# Reading a Nanobody–Thioredoxin Interface

The starting design is a nanobody (VHH) set against thiol reductase thioredoxin from Bacillales.

Target: MTTSTRIESRDSFKETIQTETPVAVEFSAGWCPDCRRLDMFMDDVLNHFDNLPLHKVDTEQLPDITSEQEVMGIPSILVFQNGEKIGHLHSADAKTPDQVSEFFSKYY

Starting design: EVQLLESGGGEVQPGGSLRLSCAASGFTYEVPFSSWYRQAPGKQREWVSVIASSGTTSYAESVKGRFTISRDNAKNTLYLQMSSLRAEDTAVYYCAKQVKDSGNPMKAYWGQGTLVTVKP

The predicted pose of the binder on its target:
Amino acid sequence: MTTSTRIESRDSFKETIQTETPVAVEFSAGWCPDCRRLDMFMDDVLNHFDNLPLHKVDTEQLPDITSEQEVMGIPSILVFQNGEKIGHLHSADAKTPDQVSEFFSKYY
Amino acid sequence: EVQLLESGGGEVQPGGSLRLSCAASGFTYEVPFSSWYRQAPGKQREWVSVIASSGTTSYAESVKGRFTISRDNAKNTLYLQMSSLRAEDTAVYYCAKQVKDSGNPMKAYWGQGTLVTVKP
């Protein structure tokens, strides 16, 4: 079982994405049924990707980051490296373990 | 039927001002935040500003101090007051509203866009 870390501030987000190794950030909300379904299979997906750091942002807690990163549906998974967004999995394409695995394979 | 309609675009000289409007109708869900974006010819869409349901605002660095996002909840209208306009502000401006919908969580609705041209 892999552990995700919640990002609760803009400063913490900025620090988190400033890594040489790609880092993944899941944008979600507690009321979101699709986000709960993603969480149910995410551990299985992450088992195939050693050293994949996954973080979570609550879109209502951090609307400026959510809007700035153009998150237009949840759940969405973004990948950052050295402070730059290098990958963006939109919610329409984040429905199945295969879709999420294919996305992660581009970076890990 | 959910609709967003931008208006207020036009041609303006450098240093001029424009006020964009985004009239919303047909929304039956809570809107946690609303945003403005822009897309210049040949460039990727760029975030401009956001206003949360709480009233908290944030801006892209390139527009901070020159643009102001606001809203009138009674008229279901989002605004972008633009001042000190520059040639690089030339773009089609889009409003977007995110909704809380358990069936389509955080779905964004977009307007058709309004063109702002700042003459050289």

All structures here are computer models, and all outcomes are predictions drawn from them, not measurements. Numbering is sequential along each chain, with no antibody scheme.

The binder's F33, Y37, W47, V50 and S58 lie along the target helix spanning P63 to E68, and its framework R45 pairs with target E70. CDR3 reaches the target's loops at W31, E60, M72 and I74. Each design makes one swap in the incumbent, the best design so far.

## The CDR loops against the target's loops and helix

Problem: In CDR3, K100 rests on target W31 and E60, forming a salt bridge with the latter. What does K100R do?

Solution: It comes out ahead in the prediction and becomes the incumbent. Arginine keeps the bridge and the W31 contact, and its flat guanidinium group may suit the tryptophan ring better.

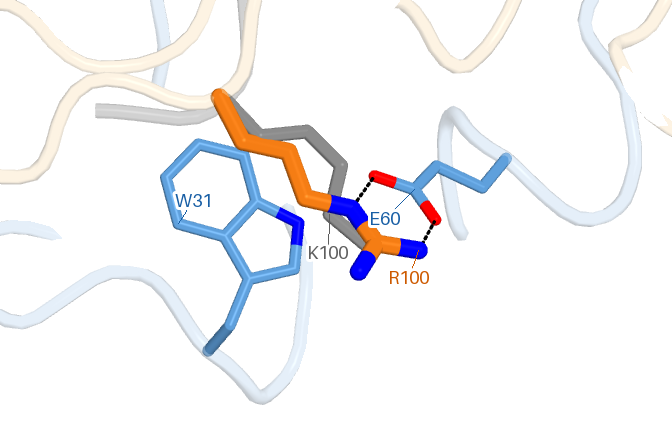
K100R beside target W31 and E60, with the old side chain gray, the new one orange and target residues blue. Each close-up shows one of several predicted models, with close polar atoms joined by dashes; only those that persist from model to model count as bonds in the text.

Problem: R100 now engages target W31 and E60. How does R100A fare?

Solution: The swap is computed to be very unfavorable. No reliable pose emerges, presumably because alanine is too short to reach either partner.

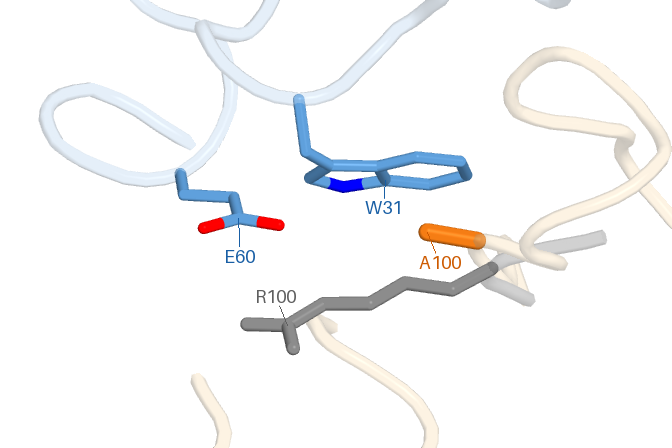
R100A with target W31 and E60.

Problem: S35 in CDR1 hydrogen-bonds to target S67. What happens with S35Y?

Solution: This design falls far behind in the prediction. The binder cannot be placed with confidence, suggesting too little room for a ring against the helix.

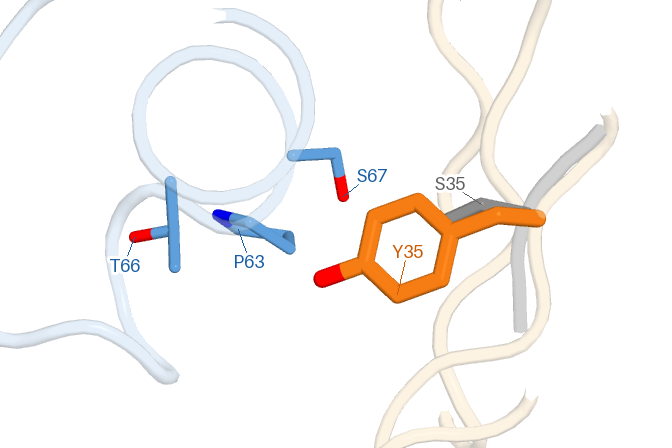
S35Y laid onto the earlier design's pose, with target P63, T66 and S67.

Problem: P32, also in CDR1, leans on target E60. Would P32L help or hurt?

Solution: It is expected to help, and it is kept. Leucine only grazes E60, but binder F33 and Y37 gain contacts with target S67, and binder A52 meets target P63. Binder W47 and S58 leave target D64, and binder V50 leaves P63. Replacing rigid proline may let the binder settle differently on the helix.

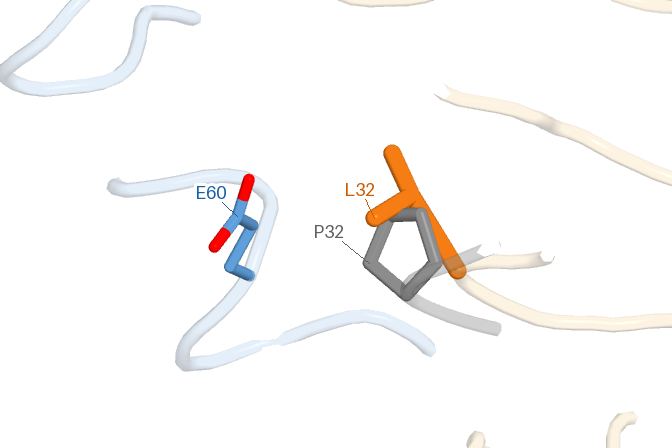
P32L with target E60.

Problem: M106 in CDR3 nestles among target T59, T66, V71, M72, G73 and I74. Where does M106I land?

Solution: Far behind, according to the prediction. Isoleucine touches only target W31 and I74, and binder P105 loses target W31 and C32. A branched side chain probably cannot thread in as flexible methionine does.

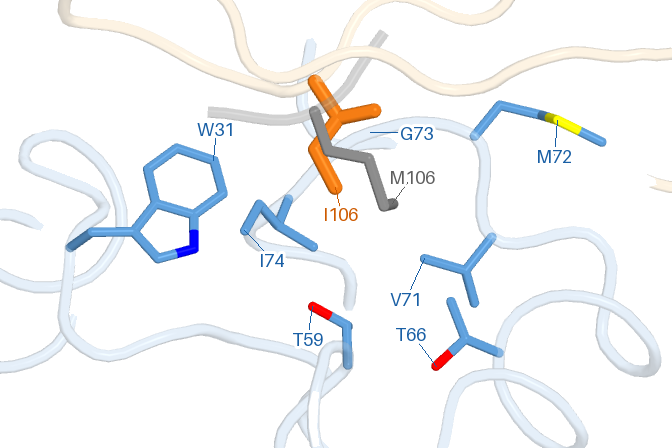
M106I among target W31, T59, T66 and V71 through I74.

Problem: A52 in CDR2 sits against target P63. What should we expect from A52F?

Solution: It is expected to hurt badly. There is no trustworthy pose to inspect, though the phenyl ring likely crowds the helix.

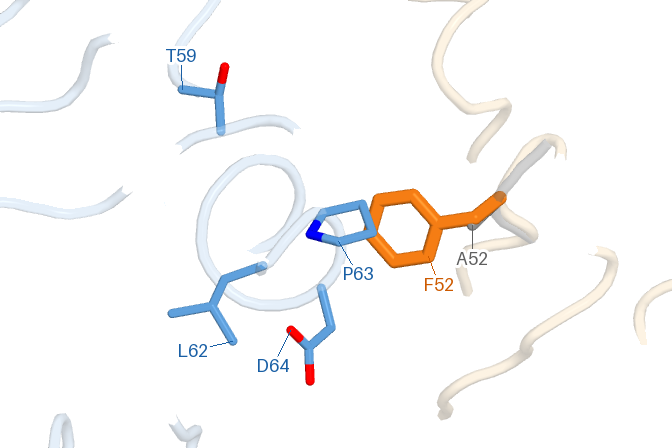
A52F laid onto the earlier design's pose, with target T59, L62, P63 and D64.

Problem: The binder's F33 covers target P63, T66 and S67. What comes of adding a hydroxyl with F33Y?

Solution: The result is computed to be unfavorable. Tyrosine keeps the same partners and binder S58 regains target D64, so the contacts do not explain the loss.

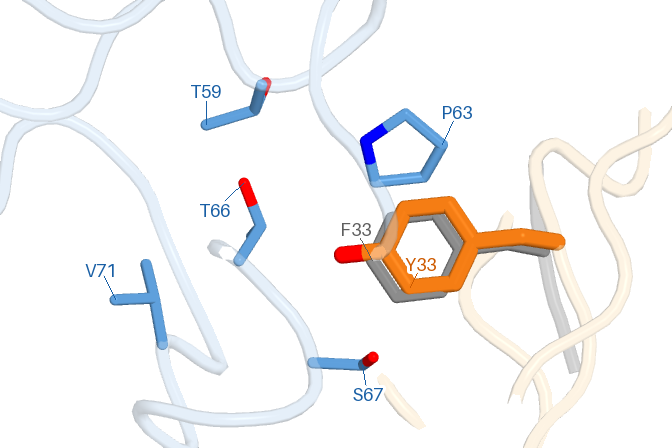
F33Y with target T59, P63, T66, S67 and V71.

Problem: V50 in CDR2 touches target D64 and S67. How does V50H compare?

Solution: The prediction puts it far behind the incumbent. No convincing complex forms, perhaps because a larger, polar ring fits poorly here.

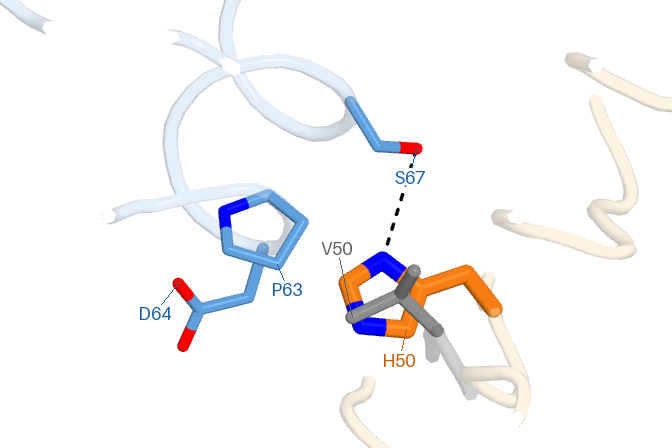
V50H with target P63, D64 and S67.

Problem: Binder R100 still lies on target W31 and bridges to E60. What about R100L?

Solution: This swap is expected to hurt. Leucine retains W31 but cannot form the bridge, while binder S58 picks up target D64. Nonpolar packing seems to supply only part of what arginine offers.

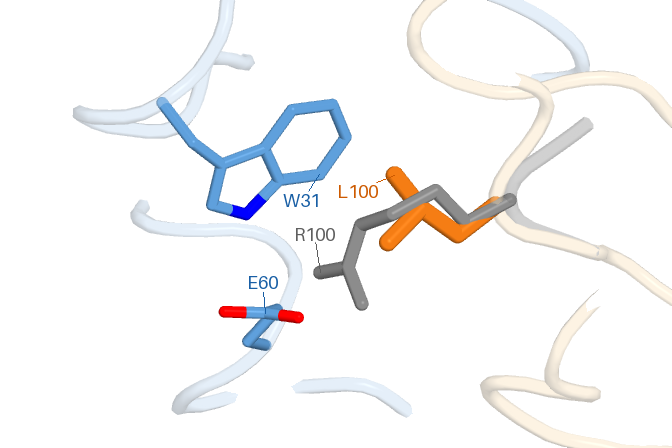
R100L with target W31 and E60.

Problem: Binder S35 offers its hydroxyl to target S67. Which way does S35M go?

Solution: It comes out behind in the prediction. Methionine presses against S67, while binder F33 and Y37 each lose a contact there. Binder W47, V50 and S58 gain contacts around target P63 and D64, so the extra length may tilt the binder along the helix.

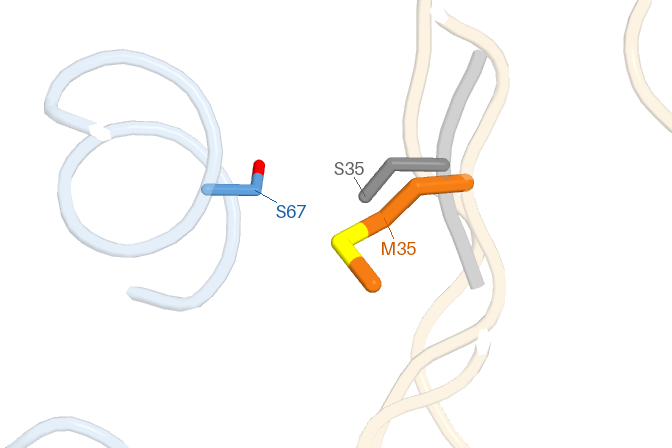
S35M with target S67.

## The rim around target W31 and E60

Problem: Binder L32 just brushes target E60. What follows from L32N?

Solution: The design is computed to be strongly unfavorable. Asparagine makes fuller contact with E60 and binder S58 reaches target D64, but binder A52 loses target P63. Leucine's advantage therefore seems to involve its nonpolar character, beyond simply replacing proline.

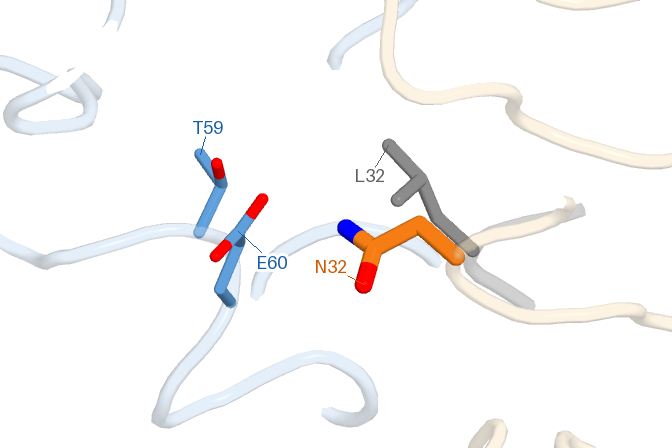
L32N with target T59 and E60.

Problem: P105 in CDR3 contacts target W31, C32 and I74. How does P105Q turn out?

Solution: It comes out ahead in the prediction and takes over as incumbent. Glutamine merely skims target W31 and D34, while binder N104 gains W31 and binder S58 gains target D64. Binder R100 loses its bridge to target E60, and binder E30 moves near that like charge. A freer loop may outweigh these apparent costs, but the contacts give no clear explanation.

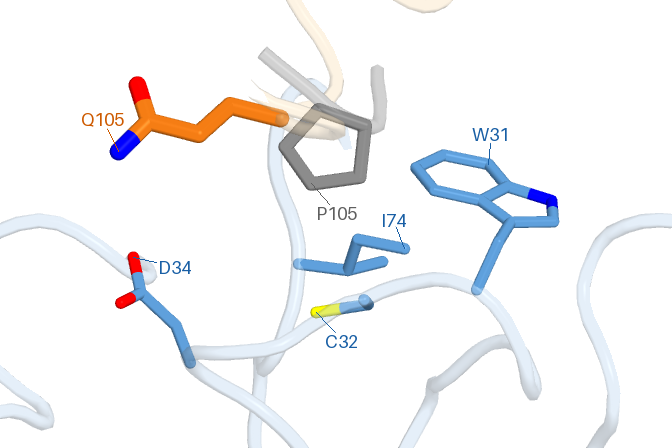
P105Q with target W31, C32, D34 and I74.

Problem: In this incumbent, R100 touches only target W31. What does R100K do here?

Solution: The prediction is essentially level, and arginine stays. Lysine also lies on W31. With the bridge absent, either long side chain apparently serves.

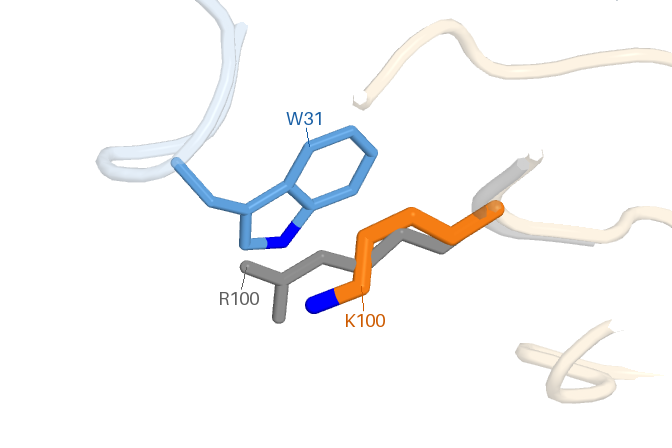
R100K with target W31.

## Target S67 and the loops facing CDR3

Problem: Binder S35 retains its hydrogen bond to target S67. How does S35V fare?

Solution: It is computed to be about neutral, so serine remains. Valine rests against S67. Binder Y37 and V50 each lose a contact there, while binder L32, W47 and V50 gain target E60, D64 and P63, respectively. Given tyrosine and methionine, small size seems more important than the hydroxyl.

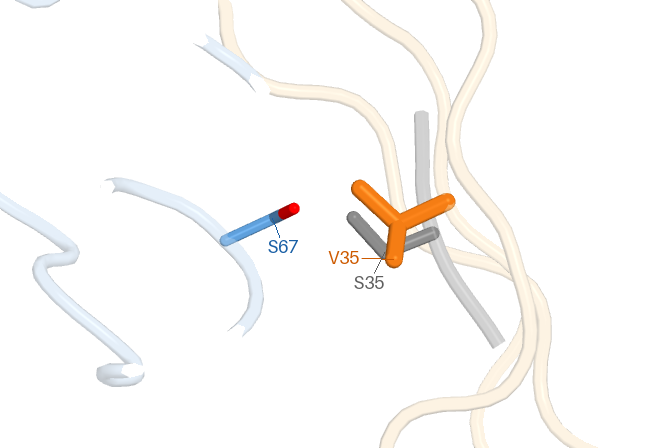
S35V with target S67.

Problem: Binder R100 lies along target W31. What is the effect of R100G?

Solution: It is expected to hurt greatly. Glycine scarcely reaches W31, and binder M106 trades target T59 for V71, although binder E30 moves clear of target E60. Lost packing and a floppier loop are plausible causes.

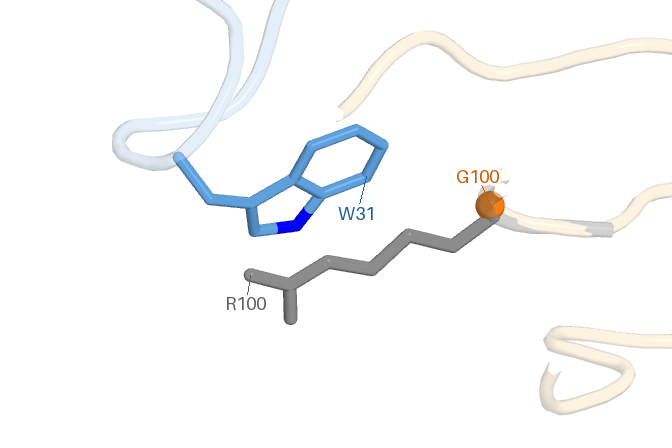
R100G with target W31.

Problem: Q98 in CDR3 hydrogen-bonds to the backbone of target V71 and touches target M72. Where does Q98R stand?

Solution: It roughly ties in the prediction and is not adopted. Arginine preserves both interactions, which probably explains the tie. Binder L32 and W47 also reach target E60 and D64, respectively.

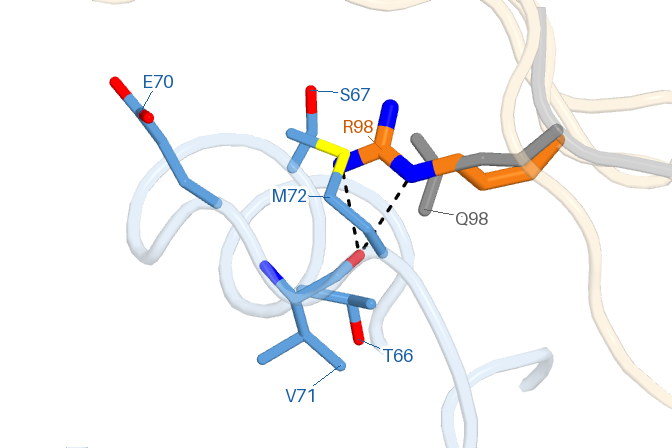
Q98R with target T66, S67, E70, V71 and M72.

Problem: Starting again from binder Q98, against target V71 and M72, what does Q98F bring?

Solution: Little change is expected, and glutamine stays. Phenylalanine gives up the backbone bond and lies against target S67 and M72. Surrounding contacts shift as with S35V, and binder A52 also loses target P63. New packing may offset the lost hydrogen bonds.

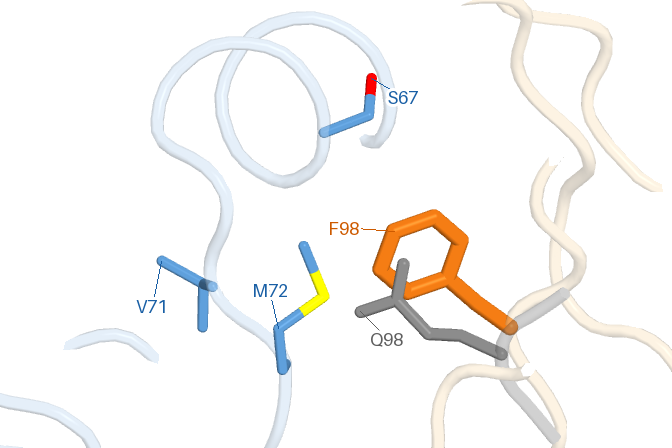
Q98F with target S67, V71 and M72.

## The whole interface

The best design combines K100R, P32L and P105Q. It comes out far ahead of the start in the prediction, with a confidently modelled interface.

Final design: EVQLLESGGGEVQPGGSLRLSCAASGFTYEVLFSSWYRQAPGKQREWVSVIASSGTTSYAESVKGRFTISRDNAKNTLYLQMSSLRAEDTAVYYCAKQVRDSGNQMKAYWGQGTLVTVKP

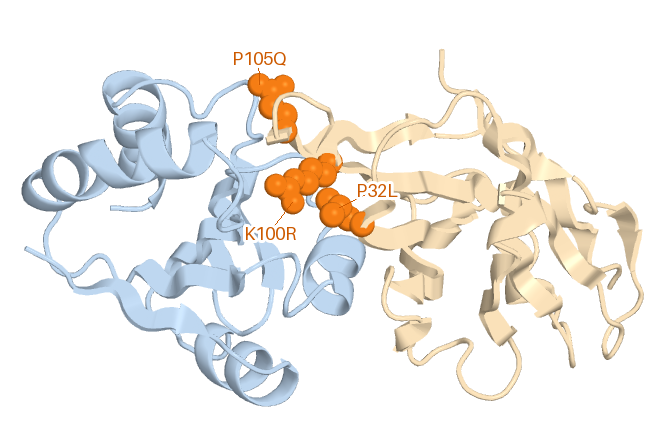
The final complex, with the target pale blue, the binder pale orange and the side chains changed by P32L, K100R and P105Q as orange spheres.

Along the target's helix, the predictions favor phenylalanine at binder position 33 and compact residues at 35, 50 and 52. Framework Y37 and W47 bond to target S67, R45 pairs with target E70, and W110 meets target M72, though no swap tests these roles.

Against the target's loops, they favor methionine at binder position 106 and a long, positively charged side chain at 100 to cover target W31. Leucine at 32 and glutamine at 105 are preferred to proline, while 98 accepts varied chemistry.

The changes to avoid, as computed, are bulk at 35, 50 or 52, a hydroxyl on F33, asparagine at 32, isoleucine at 106, and shortening residue 100 to leucine or, above all, alanine or glycine.